# Side-chain changes in a minibinder against a sensor histidine kinase

The target is a sensor histidine kinase from Arcobacteraceae.

Target sequence, possibly a single domain: MKYRNELINNQILQSKIKALENELNPHFLFNALNSISELIYLNQKKAEKATLDLSKFLRNAINKESLVSINTEIKMVKTYLEIENIRFDNNIVLNIHPLVKEDSIKIPKFSIQLLVENAIKHGYKGNKLQIDIKIEKEKIEVTNNGKTIERIVFGTGLTNLQERLFLLNVGKLDYKTYKDKMSFIIYLKGK

Starting binder sequence: MSKEDKYILKVIRSLRTMKFQLEELVYEVKKSGSDSSSENLIEALEEIIELLEILEEKFRGLLN

Predicted complex (target, then binder):
């Protein structure tokens, strides 16, 4: 039974990883392209920068690897937010703590970005939104100020991330709600 | 056809739509401008078109 379960899990893992890696965020791409299109008529220099940033984002998204370094993911998140802030009028503020000197920890591609996207979805109310990314040896925590929700129902993106973390044996996803903030946490398995 | 195949095909159609929209945008920028800023923007837009083509091919490979 153990050997048969390992074969089934490997086949499920291959299929799930392939399907999950194909979840490029088409919604983000569509919104980014619409923002660039509007910027061309309003501020062509900003349009050029946003276009170059989207190019960089897409090159990273095309990367074959299912696991990426945290530094790579953080660069992608920064690029993502620079583009999103076009339509949010720079109301999303990102803070990252602490800086990792050696980047040996690998996580599924888009892990932190999905948490940031979720923080914007649930936390943004037209006022400035603060998003804090805390990177520790045993966990990655994405915290936003704003509305707290007593119960979170994972949508497709968070469910996909939870499955990828499990299938790739990286860790697990959890969340905490407070009176004035919300945290999504990736608990990393030991090295 | 699996649920995953239906999703992949939907993404491919979206990528093709985005590419078409970018091609029209390149045409409009070329028609209205000729300075170095317009040239840089056109080059960046064309790079995105190429990356969208690569992405479409990757998704098509998964239908196999």
């Amino acid at each position: 039974m153990k050997y048969r379960n390992e074969l089934i899990n490997n086949q499920i893992l291959q299929s799930k990883i392939k399907a999950l890696e194909n979840e490029l965020n088409p919604h983000f791409l569509f919104n980014a392209l619409n923002s660039i299109s509007e910027l061309i008529y309003l501020n062509q220099k900003k349009a050029e920068k946003a276009t170059l940033d989207l190019s960089k984002f897409l090159r990273n998204a095309i990367n074959k690897e299912s696991l990426v370094s945290i530094n790579t993911e953080i660069k992608m998140v920064k690029t993502y937010l620079e583009i999103e802030n076009i339509r949010f009028d720079n109301n999303i503020v990102l803070n990252i703590h602490p800086l990792v000197k050696e980047d040996s920890i690998k996580i599924p591609k888009f892990s932190i970005q999905l948490l940031v996207e979720n923080a914007i979805k649930h936390g943004y109310k037209g006022n400035k939104l603060q998003i804090d990314i805390k990177i520790e040896k045993e966990k990655i925590e994405v915290t936003n100020n704003g509305k707290t929700i007593e119960r979170i129902v994972f949508g497709t993106g968070l469910t996909n991330l939870q499955e990828r973390l499990f299938l790739l044996n990286v860790g697990k996803l959890d969340y905490k709600t407070y009176k004035d903030k919300m945290s999504f946490i990736i608990y990393l398995k030991g090295k | 056809m699996s649920k995953e195949d239906k999703y992949i095909l939907k993404v491919i159609r979206s990528l093709r739509t985005m590419k078409f929209q970018l091609e029209e945008l390149v045409y409009e920028v070329k028609k209205s401008g000729s300075d170095s800023s317009s040239e840089n923007l056109i080059e960046a837009l064309e790079e995105i078109i190429e990356l969208l083509e690569i992405l479409e091919e990757k998704f098509r490979g998964l239908l196999n």

All structures and binding outcomes described here are computed, not measured in experiments.

## Contacts with target L24, E21 and Y41

The L55I change alters a leucine on binder helix 2 that rests against target L24 and I62. Introducing it improves predicted binding, and the variant becomes the current lead. The isoleucine keeps L24 but loses I62, so the contacts do not explain the gain.

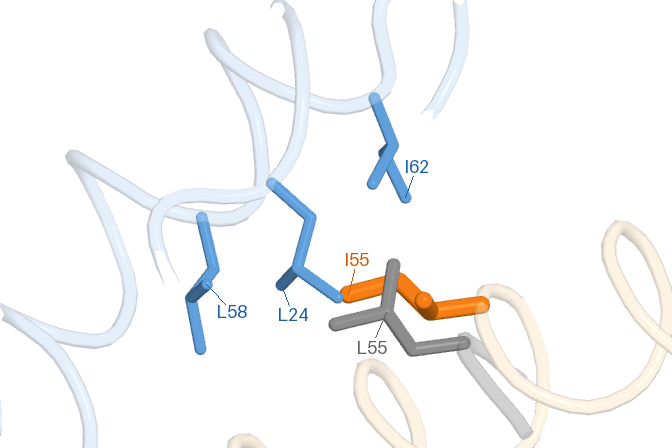
L55I, with the old side chain in gray, the new one in orange and target L24, L58 and I62 in blue. Throughout, dashed lines are the polar contacts of just the one model drawn; the discussion ignores those that don't recur across predictions.

On helix 1, Y7H replaces a tyrosine that touches target I17 and E21 and hydrogen-bonds to the latter. This variant is expected to bind about as well as the current lead and is set aside. Histidine gives up I17 but retains the hydrogen bond, which may be the more useful interaction.

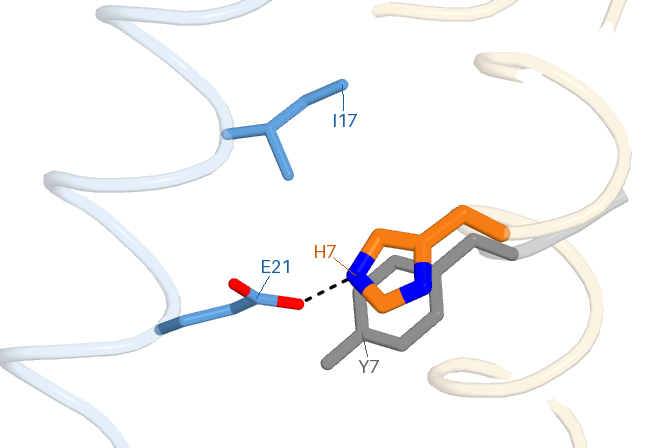
Y7H beside target I17 and E21.

E28P replaces a helix 1 glutamate that hydrogen-bonds to target Y41. With this change, the binder is predicted to bind less avidly, so the glutamate stays. Proline only grazes Y41, and the likely costs are the missing hydrogen bond and strain on the helix.

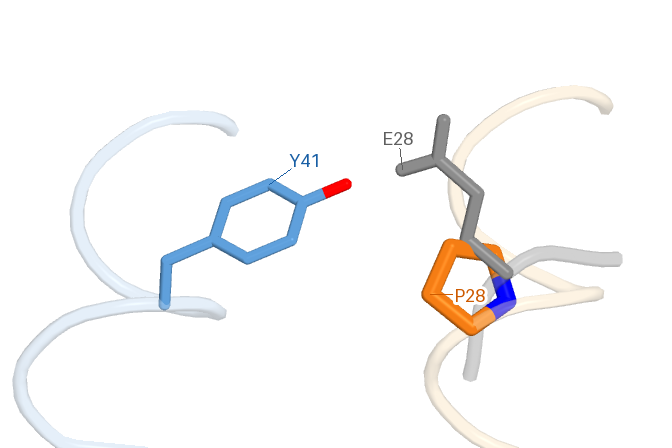
E28P beside target Y41.

F59P removes a helix 2 aromatic ring that lies against target L20 and L24. The result is a large decline in predicted binding, and the change is dropped. The variant cannot be placed reliably on the target, perhaps because proline both reduces hydrophobic surface and disrupts the helix.

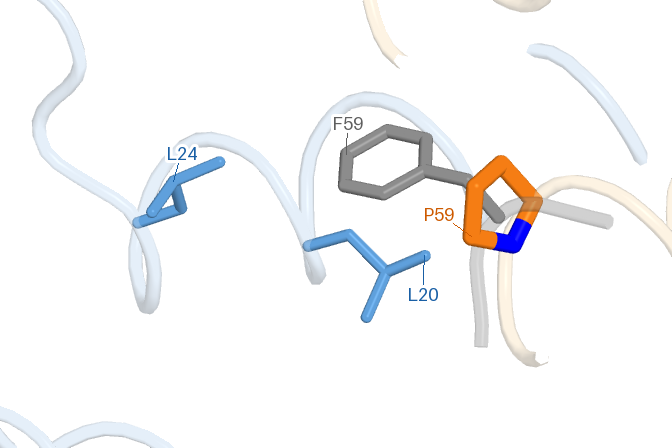
F59P laid onto the earlier design's pose, with target L20 and L24.

Y7M substitutes methionine for the tyrosine that contacts target I17 and hydrogen-bonds to E21. By prediction, this variant should bind less tightly than the current lead, and it is not kept. Methionine still touches E21 but forms no hydrogen bond. Since histidine also loses I17 and is tolerated, that bond is the likelier difference.

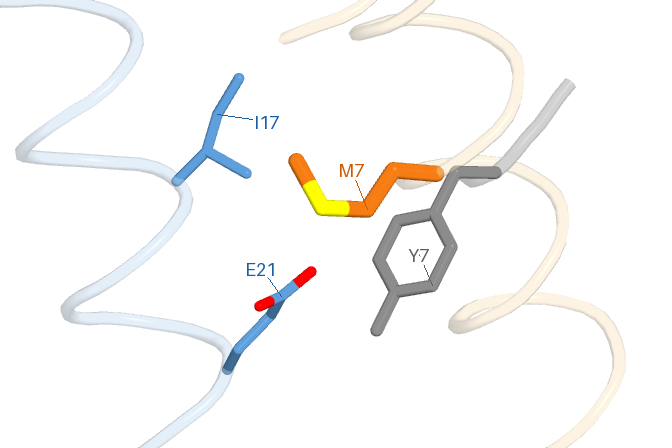
Y7M beside target I17 and E21.

## The central groove and the patch around target I17

V29A/I48H changes a helix 1 valine that brushes target I40 and Q44, and a helix 2 isoleucine seated against target T51, L54 and S55. With both changes, modelled binding is far weaker, and neither is retained. No dependable bound arrangement emerges. A polar ring may fit this largely hydrophobic site poorly, but the two effects cannot be separated.

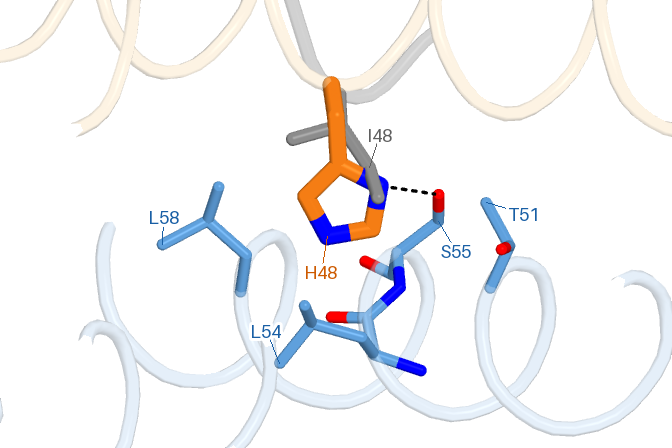
I48H among target T51, L54, S55 and L58.

E4R/L22R puts two arginines on helix 1. Binder E4 touches target L13, Q14 and I17, with a hydrogen bond to Q14, while binder L22 meets target L33. Introducing the pair lowers predicted binding, and it is discarded. R4 touches target I17 and hydrogen-bonds to N10; R22 keeps target L33 and hydrogen-bonds to target S37. However, binder L41 and I48 both lose target T51, suggesting that the new bonds come at the expense of central packing.

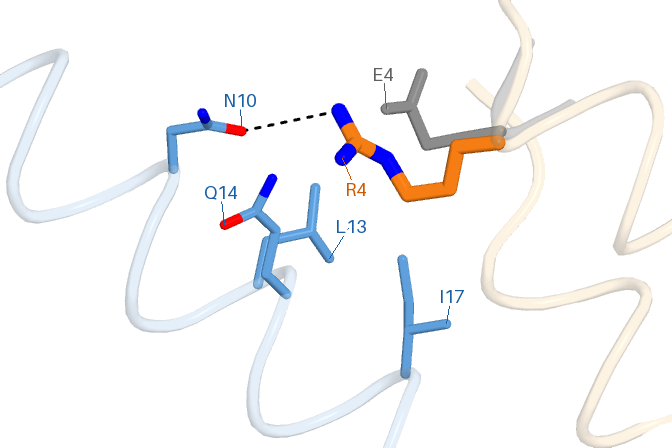
E4R with target N10, L13, Q14 and I17.

I48F enlarges the binder residue that sits against target T51, L54 and S55. The variant is expected to bind less tightly than the current lead, so isoleucine remains. The ring keeps L54 and reaches target L33 and L58, but leaves T51 and S55, while hydrogen bonds to target E21 and E48 disappear elsewhere. Its bulk probably shifts how the binder sits.

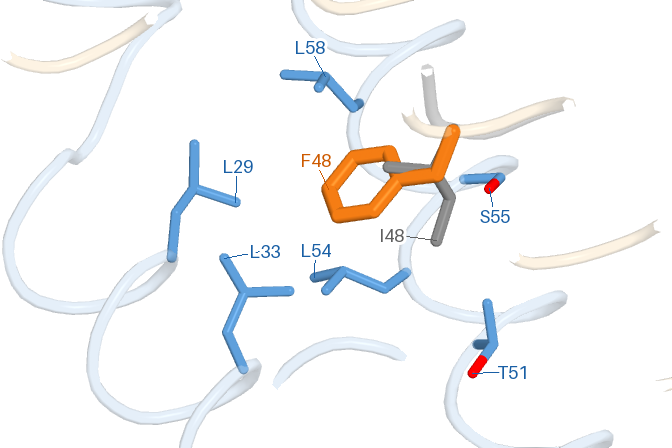
I48F among target L29, L33, T51, L54, S55 and L58.

## The surface around target L20 and E21

F59L puts leucine in place of the binder ring that covers target L20 and L24. With it, the computed grip on the target weakens, and the change is rejected. Leucine reaches only L20, and binder I54 loses target I62. The smaller side chain seems unable to span both target leucines.

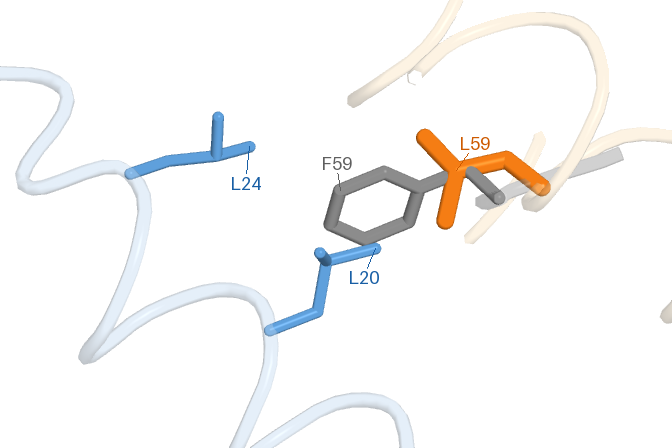
F59L beside target L20 and L24.

Near the end of helix 2, L62D replaces a leucine nestled among target L13, K16, I17 and L20. Introducing it brings a decline in predicted binding, so the leucine stays. Aspartate leaves that patch and hydrogen-bonds to target N22, while binder E4 loses target L13 and Q14. A short, charged side chain is probably a poor match for this mostly nonpolar surface.

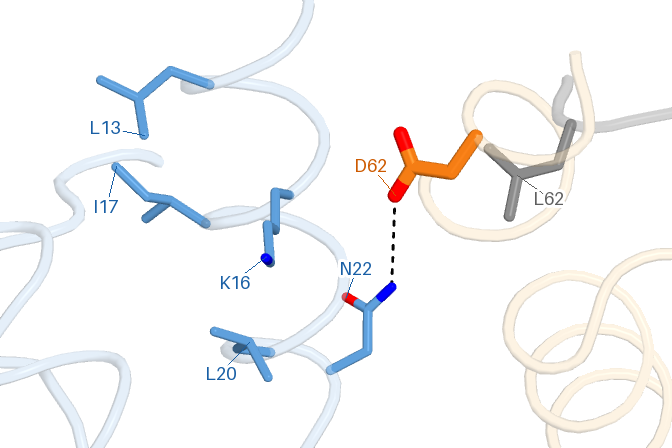
L62D with target L13, K16, I17, L20 and N22.

L15P alters a helix 1 leucine that has no consistent partner on the target. This variant is expected to bind about as well as the current lead and is not adopted. Proline touches target L20 and binder K58 gains a salt bridge to target E23, but binder E4 loses target L13 and Q14. These gains and losses may cancel.

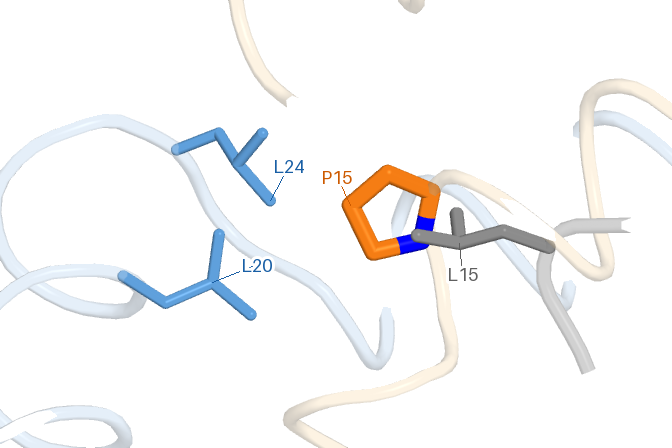
L15P beside target L20 and L24.

Y7H/E47D changes the tyrosine against target I17 and E21, together with a helix 2 glutamate that hydrogen-bonds to target S55 and forms a salt bridge with R59. With this pair, the binder is predicted to bind more avidly, and the variant becomes the current lead. D47 preserves both polar interactions, H7 keeps its bond to target E21, and binder F59 also reaches E21. Because Y7H alone is neutral, the gain probably comes from the shorter acid or from the combination, though the contacts do not show how.

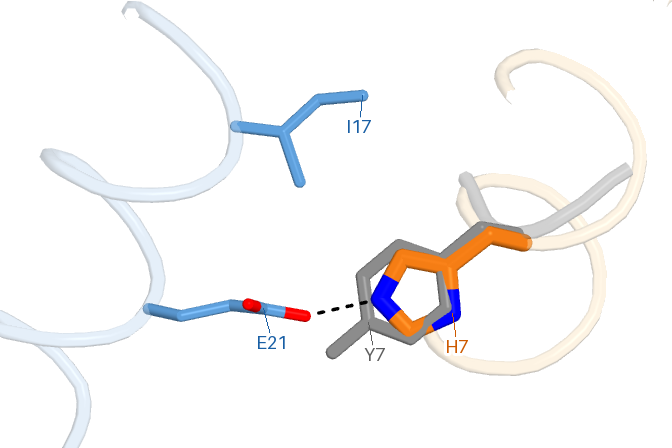
Y7H, from Y7H/E47D, beside target I17 and E21.

F59L is tried on this new lead, where the ring touches target L20, E21 and L24. Introducing it produces a large drop in predicted binding, and phenylalanine is retained. This time the bound position is too uncertain to assign contacts. The result fits a need for the larger side chain, although the steeper penalty is unexplained.

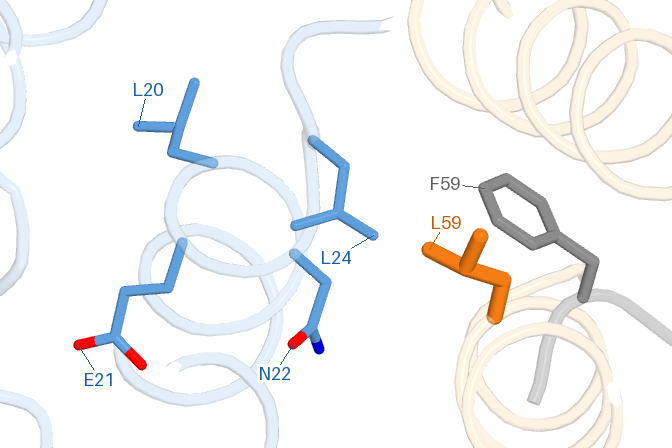
F59L with target L20, E21, N22 and L24.

## The hydrophobic face around target F30 and L58

Q21M replaces a helix 1 glutamine that makes no lasting contact with the target. According to the prediction, this variant should bind more tightly than the current lead, which it replaces. Methionine lies against target F30 and L33, where its flexible, nonpolar chain probably extends the buried surface beside binder M18 and L22.

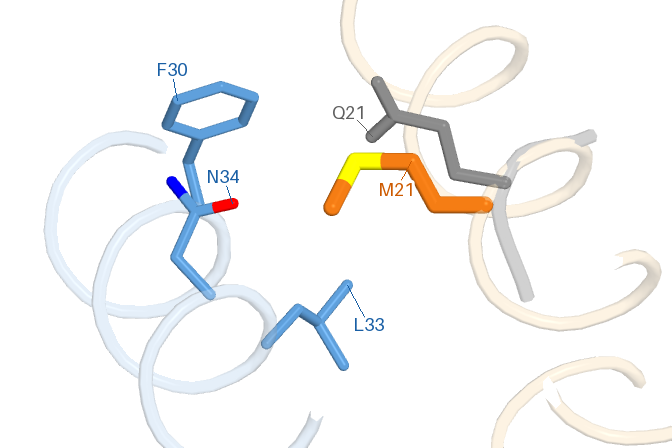
Q21M beside target F30, L33 and N34.

V11M/K58Q alters a helix 1 valine that just reaches target E21 and P26, and a helix 2 lysine resting on target L20. With these changes, modelled binding strengthens, and both are carried forward. M11 settles against target L24 and P26, whereas Q58 only skims target L20 and I62. Elsewhere, binder S14, L41 and L52 gain target F30, A47 and L58, respectively, while binder N40 loses its hydrogen bond to target E48. Methionine's longer reach is a plausible cause, but neither change is tested alone.

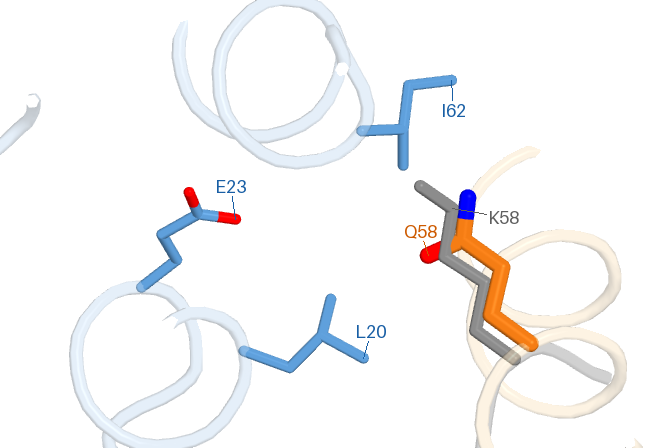
K58Q with target L20, E23 and I62.

M18F/I55L changes a helix 1 methionine surrounded by target P26, L29, F30 and L33, and restores leucine where binder I55 now touches target L24 and I62. Introducing the pair gives no clear shift in predicted binding, so the current lead stands. F18 keeps the same partners and L55 adds target A61, while binder S14 and T17 lose target F30. The two hydrophobic swaps may each be tolerated or may offset one another.

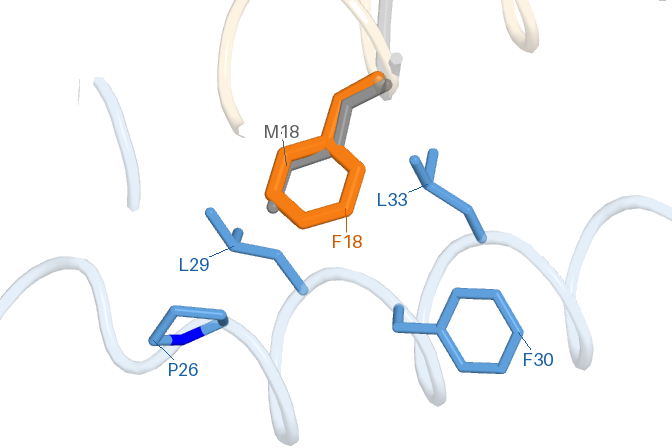
M18F among target P26, L29, F30 and L33.

On helix 2, N40R/L52F replaces an asparagine in marginal contact with target E48 and a leucine against target L58. The variant is expected to bind about as well as the current lead and is not taken forward. R40 forms a salt bridge with E48 but also approaches the positively charged target K45, which may cancel the benefit. F52 still contacts only L58.

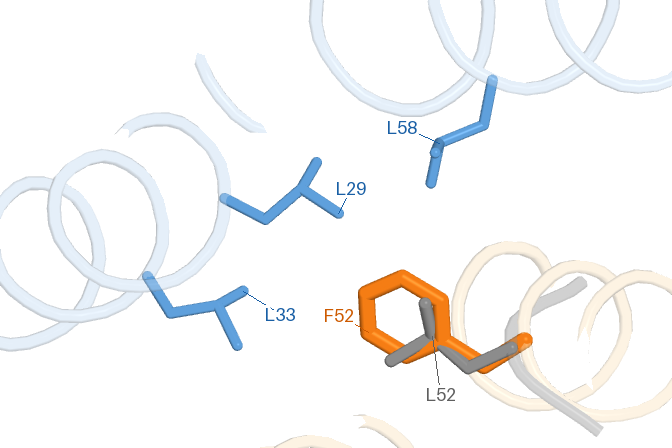
L52F beside target L29, L33 and L58.

## The interface as a whole

The best design carries Y7H/V11M/Q21M/E47D/L55I/K58Q. It is predicted to bind far better than the starting design, and its interface is modelled with confidence.

Its sequence: MSKEDKHILKMIRSLRTMKFMLEELVYEVKKSGSDSSSENLIEALEDIIELLEIIEEQFRGLLN

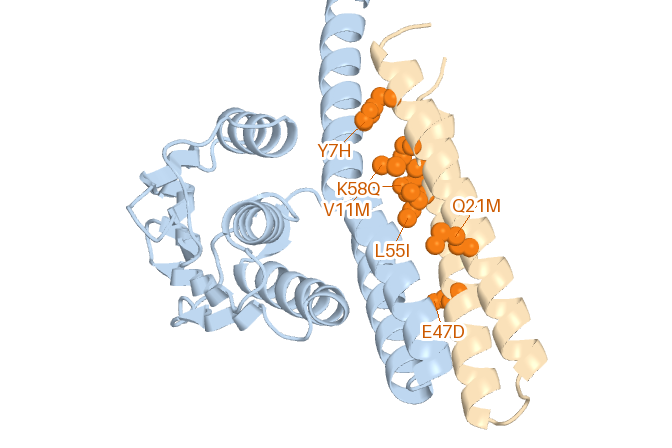
The final complex, with the target in pale blue, the binder in pale orange and side chains that differ from the start as orange spheres.

The predictions favor a long hydrophobic face across both binder helices. On helix 1, M11, M18, M21 and L22 cover the target from L24 to L33, and L25 and V29 continue to target I40. Methionine at position 21 is the clearest case of useful added coverage. On helix 2, L41, A44, L45, I48, L51 and L52 line the target helix around T51 and L58. The preferred binder residues are isoleucine at 48 and probably 55, phenylalanine at 59 to span target L20 and L24, and leucine at 62 against target L13 and I17.

Around this face, the predictions favor a hydrogen-bonding side chain at binder position 7 for target E21, glutamate at 28 for target Y41, and an acid at 47 for target S55 and R59, preferably aspartate when paired with H7. They disfavor a bulky ring at binder position 48, a smaller residue at 59, aspartate at 62, proline at 28 or 59, and paired arginines at 4 and 22. New hydrogen bonds appear to be a poor trade when they displace existing hydrophobic packing.